Q: What surface of the target does this nanobody cover?

A: A largely helical patch of KdsC, the 3-deoxy-D-manno-octulosonate 8-phosphate phosphatase from an Elusimicrobiota bacterium, where hydrophobic side chains lie among charged ones.

Q: Here is the target: MKKQDAAKRAKKIKLVLMDVDGVLTDGHMYHVPGPEGHMVEFKGFHALDGIGLRLLRVFGVQTGVITGRRSPATEGRARSLGMRYIFMGFLAKVPPYEKILAQAGVKPEEVAYIGDDWTDIPVMNRIGLACAPANAVPEVKKKAHYVSLQRGGSGAVREICEFILKSQGRWPRVMEMVESGQWDPLPRETPVVENAHH

And the starting nanobody: QVQLVESGGGLVQPGGSLRLSCVASGFTSIGEYMNWFRQAPGKEREFVAGVDLGDGSTYYADSVKGRFTVSRDDAKNTVYLQMNSLKPEDTGVYYCKRLNFWTLRGLWGQGTQVTVSS

How are its mutations judged?

A: Their effects are inferred from a model's assessment of the predicted interface, so structures and outcomes alike are computed, not measured. Each candidate is compared with the parent, the best design so far. Numbering runs sequentially along each chain, not by an antibody scheme.

Q: True or false: with D52N and S57G in CDR2, the binder no longer binds as well as the parent.

A: True, predicted binding is far weaker. Binder D52 forms a salt bridge with target K166, which S57 only grazes. The candidate cannot be placed reliably; losing that charge pairing may matter, as may glycine's flexibility.

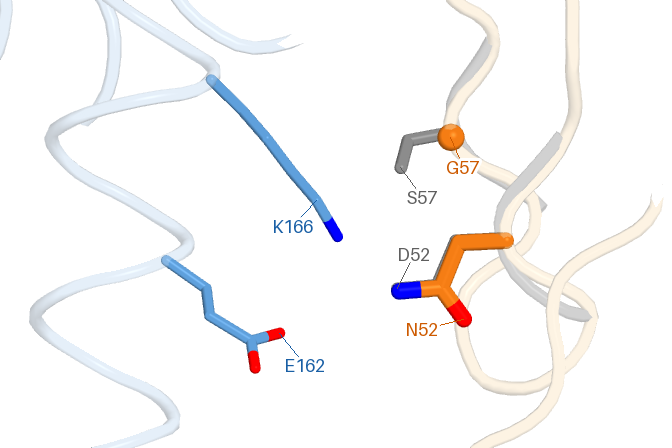
D52N and S57G on the parent's pose, with old side chains gray, new ones orange, and target E162 and K166 blue. Throughout, dashed lines are the polar contacts of just the one model drawn; only those that persist from model to model count as bonds in the text.

Q: Does the Y33R, D55G candidate bind less well than the parent?

A: Yes, far less well in the model. In CDR1, Y33 hydrogen-bonds to target E162 and K166 and rests against W171, while CDR2's D55 pairs with target K3. No dependable pose emerges, and either substitution could be responsible.

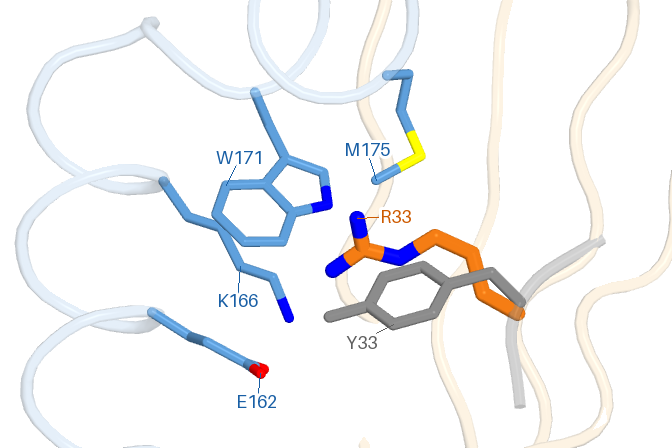
Y33R on the parent's pose, near target E162, K166, W171 and M175.

Q: Can you tell me whether F101Y with L104I, in CDR3, damages the interface?

A: Yes, binding is expected to suffer greatly. F101 nestles among target L55, R158, E162, W171, V174, M175 and V178, and L104 touches V178. An added hydroxyl or altered branching might fit poorly, but the candidate's placement is too uncertain to tell.

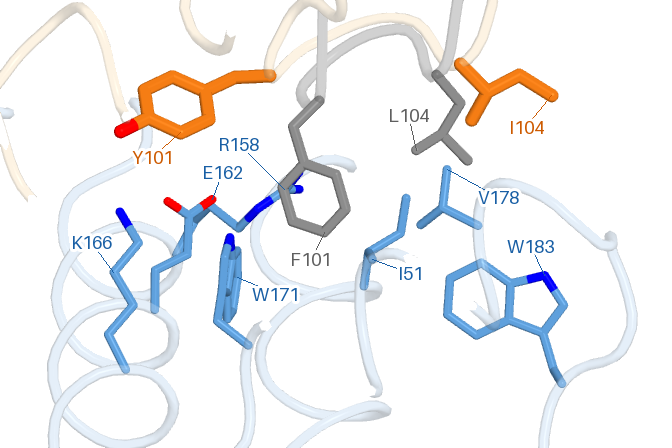
F101Y and L104I on the parent's pose, near target E162, W171 and V178.

Q: How should I30P with F101L rank against the parent?

A: Above it in predicted binding, so both carry forward. Of phenylalanine's target contacts, L101 keeps only W171 and V178, while binder D55 switches from target K3 to K166. CDR1 position 30 makes no steady contact before or after. The contacts don't readily explain the gain.

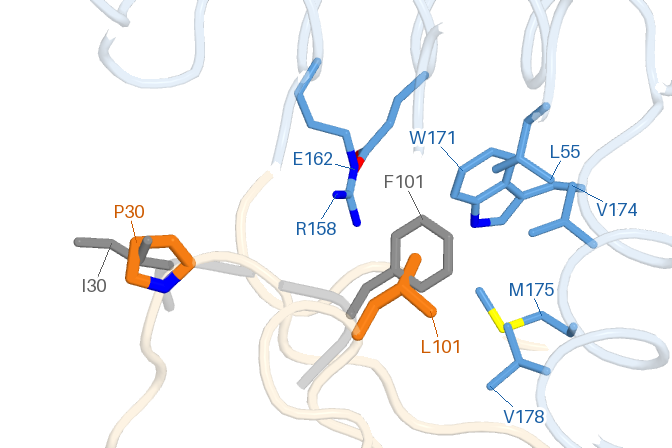
F101L and I30P, with target W171, M175 and V178.

Q: Is D52N with D55E an upgrade?

A: No, it's a large predicted downgrade, with no trustworthy pose. Both aspartates pair with target K166 in the parent. Neutralizing one and lengthening the other plausibly disrupts that arrangement.

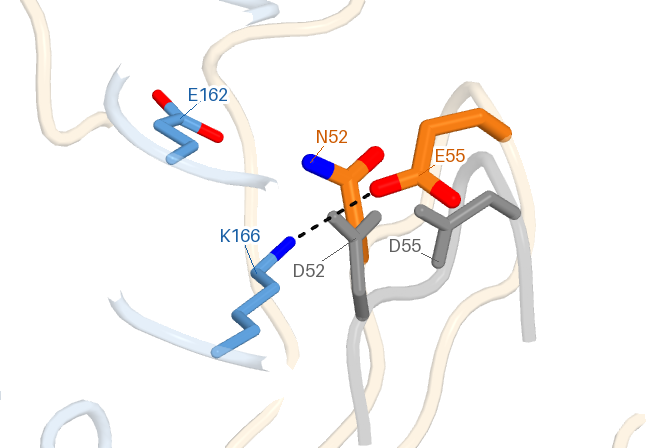
D52N and D55E beside target E162 and K166.

Q: What consequence do S57P and L101W have for binding?

A: Modelled binding becomes much weaker. S57 only brushes target K166, whereas L101 lies against target W171 and V178. The new complex is unresolved; proline may distort CDR2, or tryptophan may be too bulky.

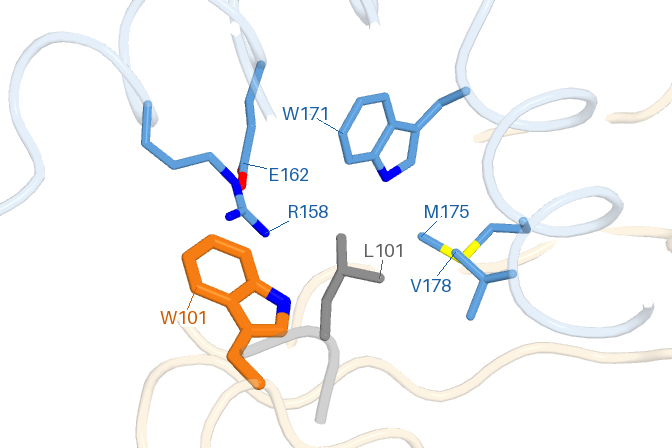
L101W on the parent's pose, near target R158, W171 and V178.

Q: True or false: with L101R, the binder no longer matches the parent.

A: False; it is predicted to bind better and becomes the parent. Arginine trades leucine's packing against target W171 and V178 for a salt bridge to E162. This mutation stands alone, suggesting that the charge pairing outweighs both the lost packing and the positive target K166 nearby.

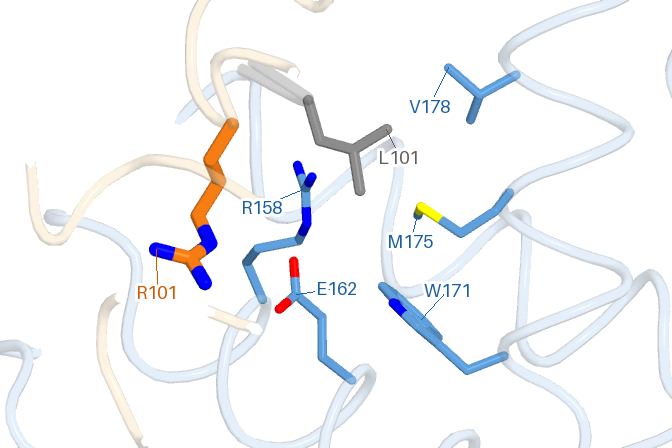
L101R with target E162, W171 and V178.

Q: Does the R101N, L104G candidate bind less well?

A: Yes, the prediction is far worse, with no settled pose. Asparagine cannot reproduce the salt bridge to target E162. L104 only skims target I51 and R158 in this parent, though glycine could loosen CDR3.

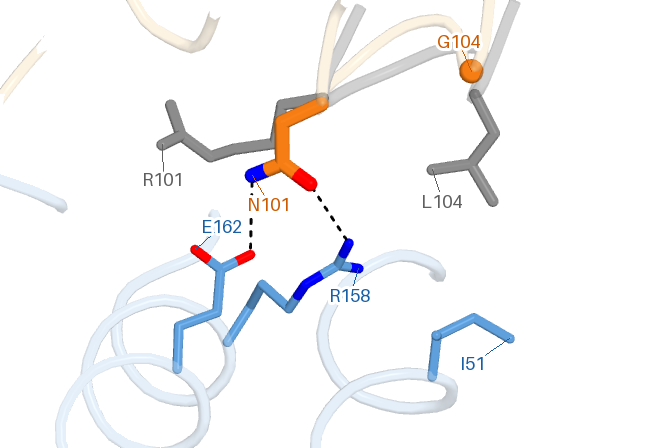
R101N and L104G with target I51, R158 and E162.

Q: Would D55G with R101K damage the interface?

A: Yes, computed binding suffers badly, and the binder's position becomes uncertain. Glycine removes a salt bridge to target K166. Lysine stays positive but lacks arginine's reach and branched tip, which may matter for meeting target E162.

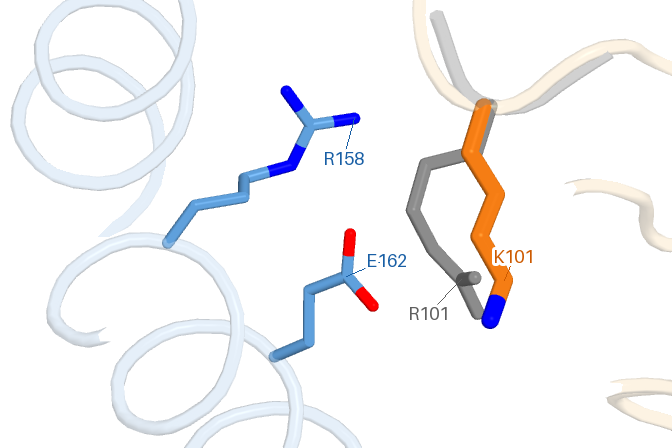
R101K beside target R158 and E162.

Q: Where does Y33F with S57Y rank?

A: Above the parent in the predictions, and both are kept. F33 gives up the hydrogen bond to target E162, retains W171 and adds M175. Where S57 hydrogen-bonds to target K166, Y57 bonds to its backbone and leans on K166 and W171. Binder Y59 also gains target M175. Broader aromatic packing may explain the pair's advantage.

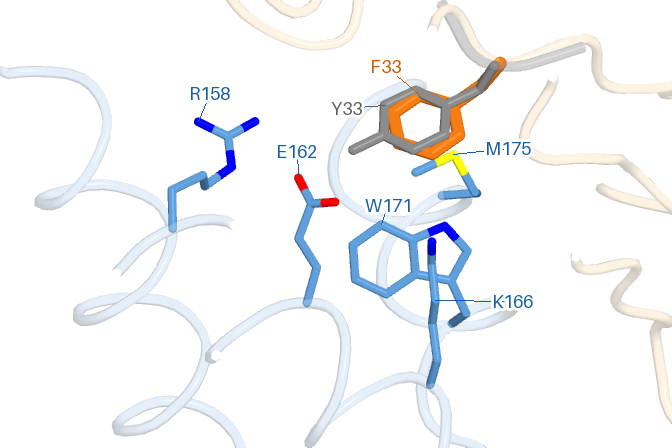
Y33F with target E162, W171 and M175.

Q: Is K97H with W102F, both in CDR3, an upgrade?

A: Yes, a predicted upgrade, making this the parent. K97's salt bridge to target E179 gives way to a faint histidine contact, and F102 keeps target L48 while losing tryptophan's contact with R158. These losses leave the improvement unexplained.

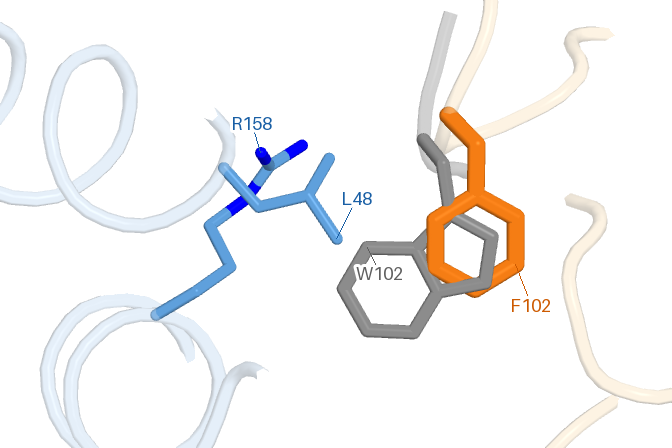
W102F beside target L48 and R158.

Q: What do Y59W and L99D do to binding?

A: It becomes much weaker in the model, which finds no convincing pose. CDR2's Y59 covers target W171, P172 and M175, and CDR3's L99 meets M175 and V178. A carboxylate probably suits that greasy surface poorly, although the larger ring could also interfere.

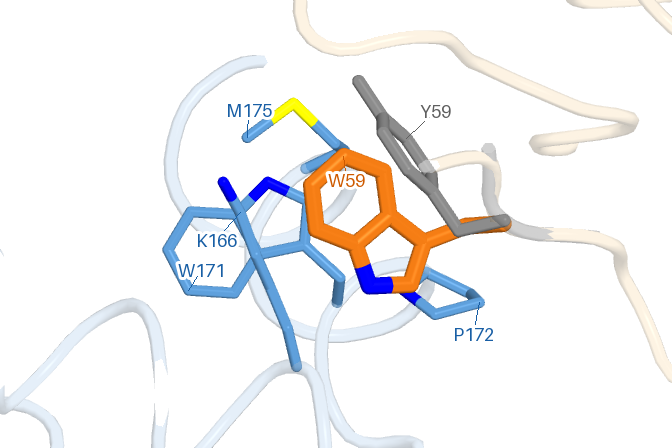
Y59W on the parent's pose, near target W171, P172 and M175.

Q: True or false: with F33L, the binder no longer binds as well.

A: True, it is predicted to bind less well. Leucine keeps target M175 but loses W171, and binder L104 loses target V178. Hydrophobicity alone seems insufficient here; the ring apparently helps span W171 and M175.

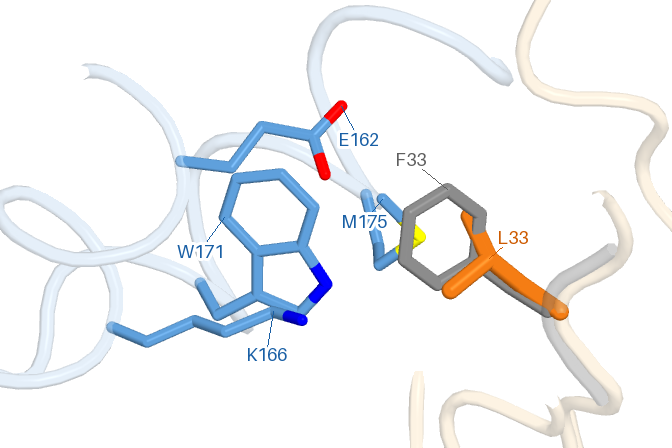
F33L with target W171 and M175.

Q: Does the Y57I, L104F candidate bind less well than the parent?

A: Yes, modelled binding declines. I57 still touches target K166 but cannot make tyrosine's hydrogen bond to its backbone. F104 keeps leucine's contact with target V178 and adds I51 and W183, so extra contacts do not guarantee improvement.

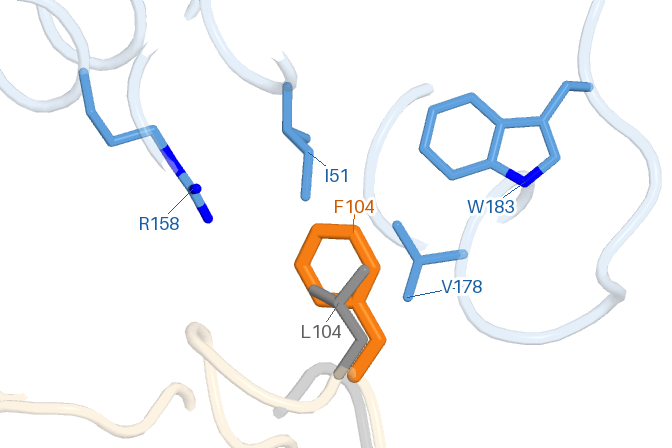
L104F with target I51, V178 and W183.

Q: Can you tell me whether Y57W with Y59N harms the interface?

A: Yes, binding is expected to suffer severely, and no reliable arrangement appears. One tyrosine bonds to target K166 in the parent, and the other covers W171, P172 and M175. Replacing either could be costly.

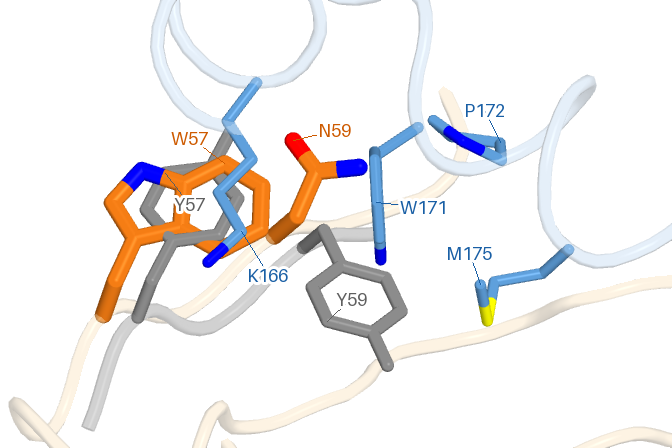
Y57W and Y59N with target K166, W171, P172 and M175.

Q: How should D52K with Y57W be ranked?

A: Far below the parent in predicted binding. K52 pairs with target E162 instead of K166, and binder D55 loses its K166 bridge too. W57 touches target K166 and W171 but lacks tyrosine's bond to the backbone. Losing the polar grip on K166 probably outweighs the new pairing.

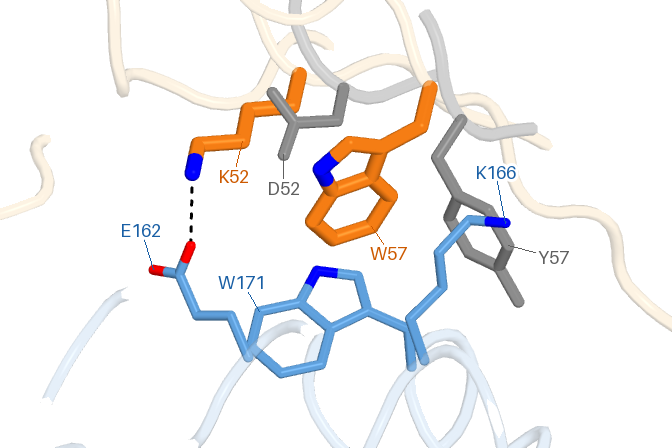
D52K and Y57W with target E162, K166 and W171.

Q: Is F33Y with R101F an upgrade?

A: No, it's a predicted downgrade. Y33 adds hydrogen bonds to target E162 and K166, and F101 packs widely, including against target L55, W171 and V174. However, arginine's salt bridge to E162 disappears, as does binder D55's to K166, which may explain the decline.

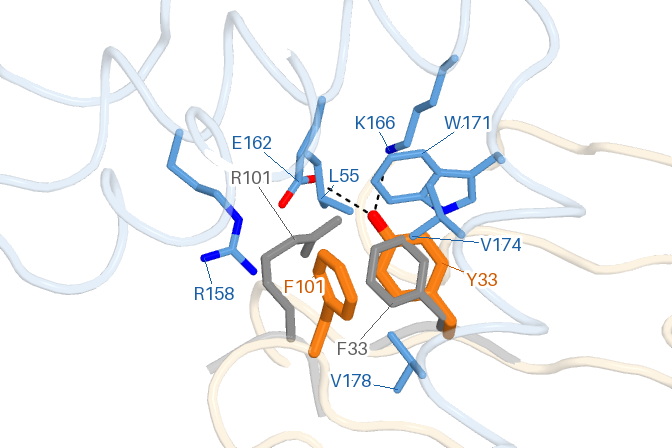
F33Y and R101F with target L55, E162, K166 and W171.

Q: Which design comes out best overall?

A: The one carrying I30P, Y33F, S57Y, K97H, F101R and W102F. It is predicted to bind far better than the start, with a confidently modelled interface.

Its sequence is: QVQLVESGGGLVQPGGSLRLSCVASGFTSPGEFMNWFRQAPGKEREFVAGVDLGDGYTYYADSVKGRFTVSRDDAKNTVYLQMNSLKPEDTGVYYCHRLNRFTLRGLWGQGTQVTVSS

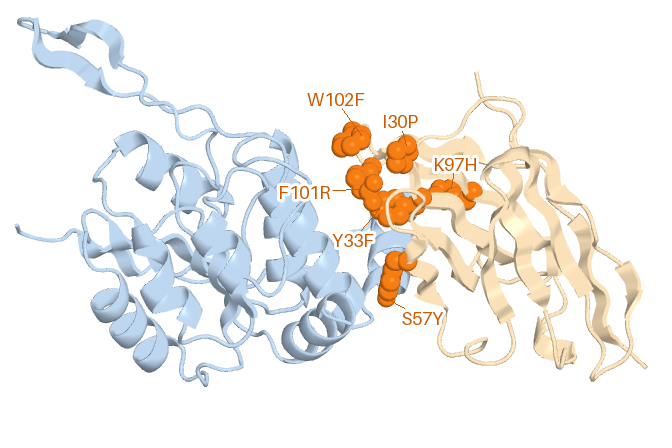
The final complex, with the target pale blue, the binder pale orange and side chains that differ from the start as orange spheres.

Q: What does this target want from a binder?

A: The predictions favor complementary charges beside a hydrophobic patch. Binder R101 pairs with target E162, while binder D52, D55 and Y57 hold target K166. Binder F33 and Y59 lay rings over target W171 and M175, binder L99 and L104 meet target V178, and binder F102 meets target L48. Framework F37, F47 and W108 add packing but remain untested.

Single mutations support arginine at 101 and phenylalanine at 33, each over leucine; the other preferences rest on paired changes. With that caution, the predictions argue against removing the acids at 52 and 55, replacing the tyrosines at 57 and 59, or putting a negative charge at 99.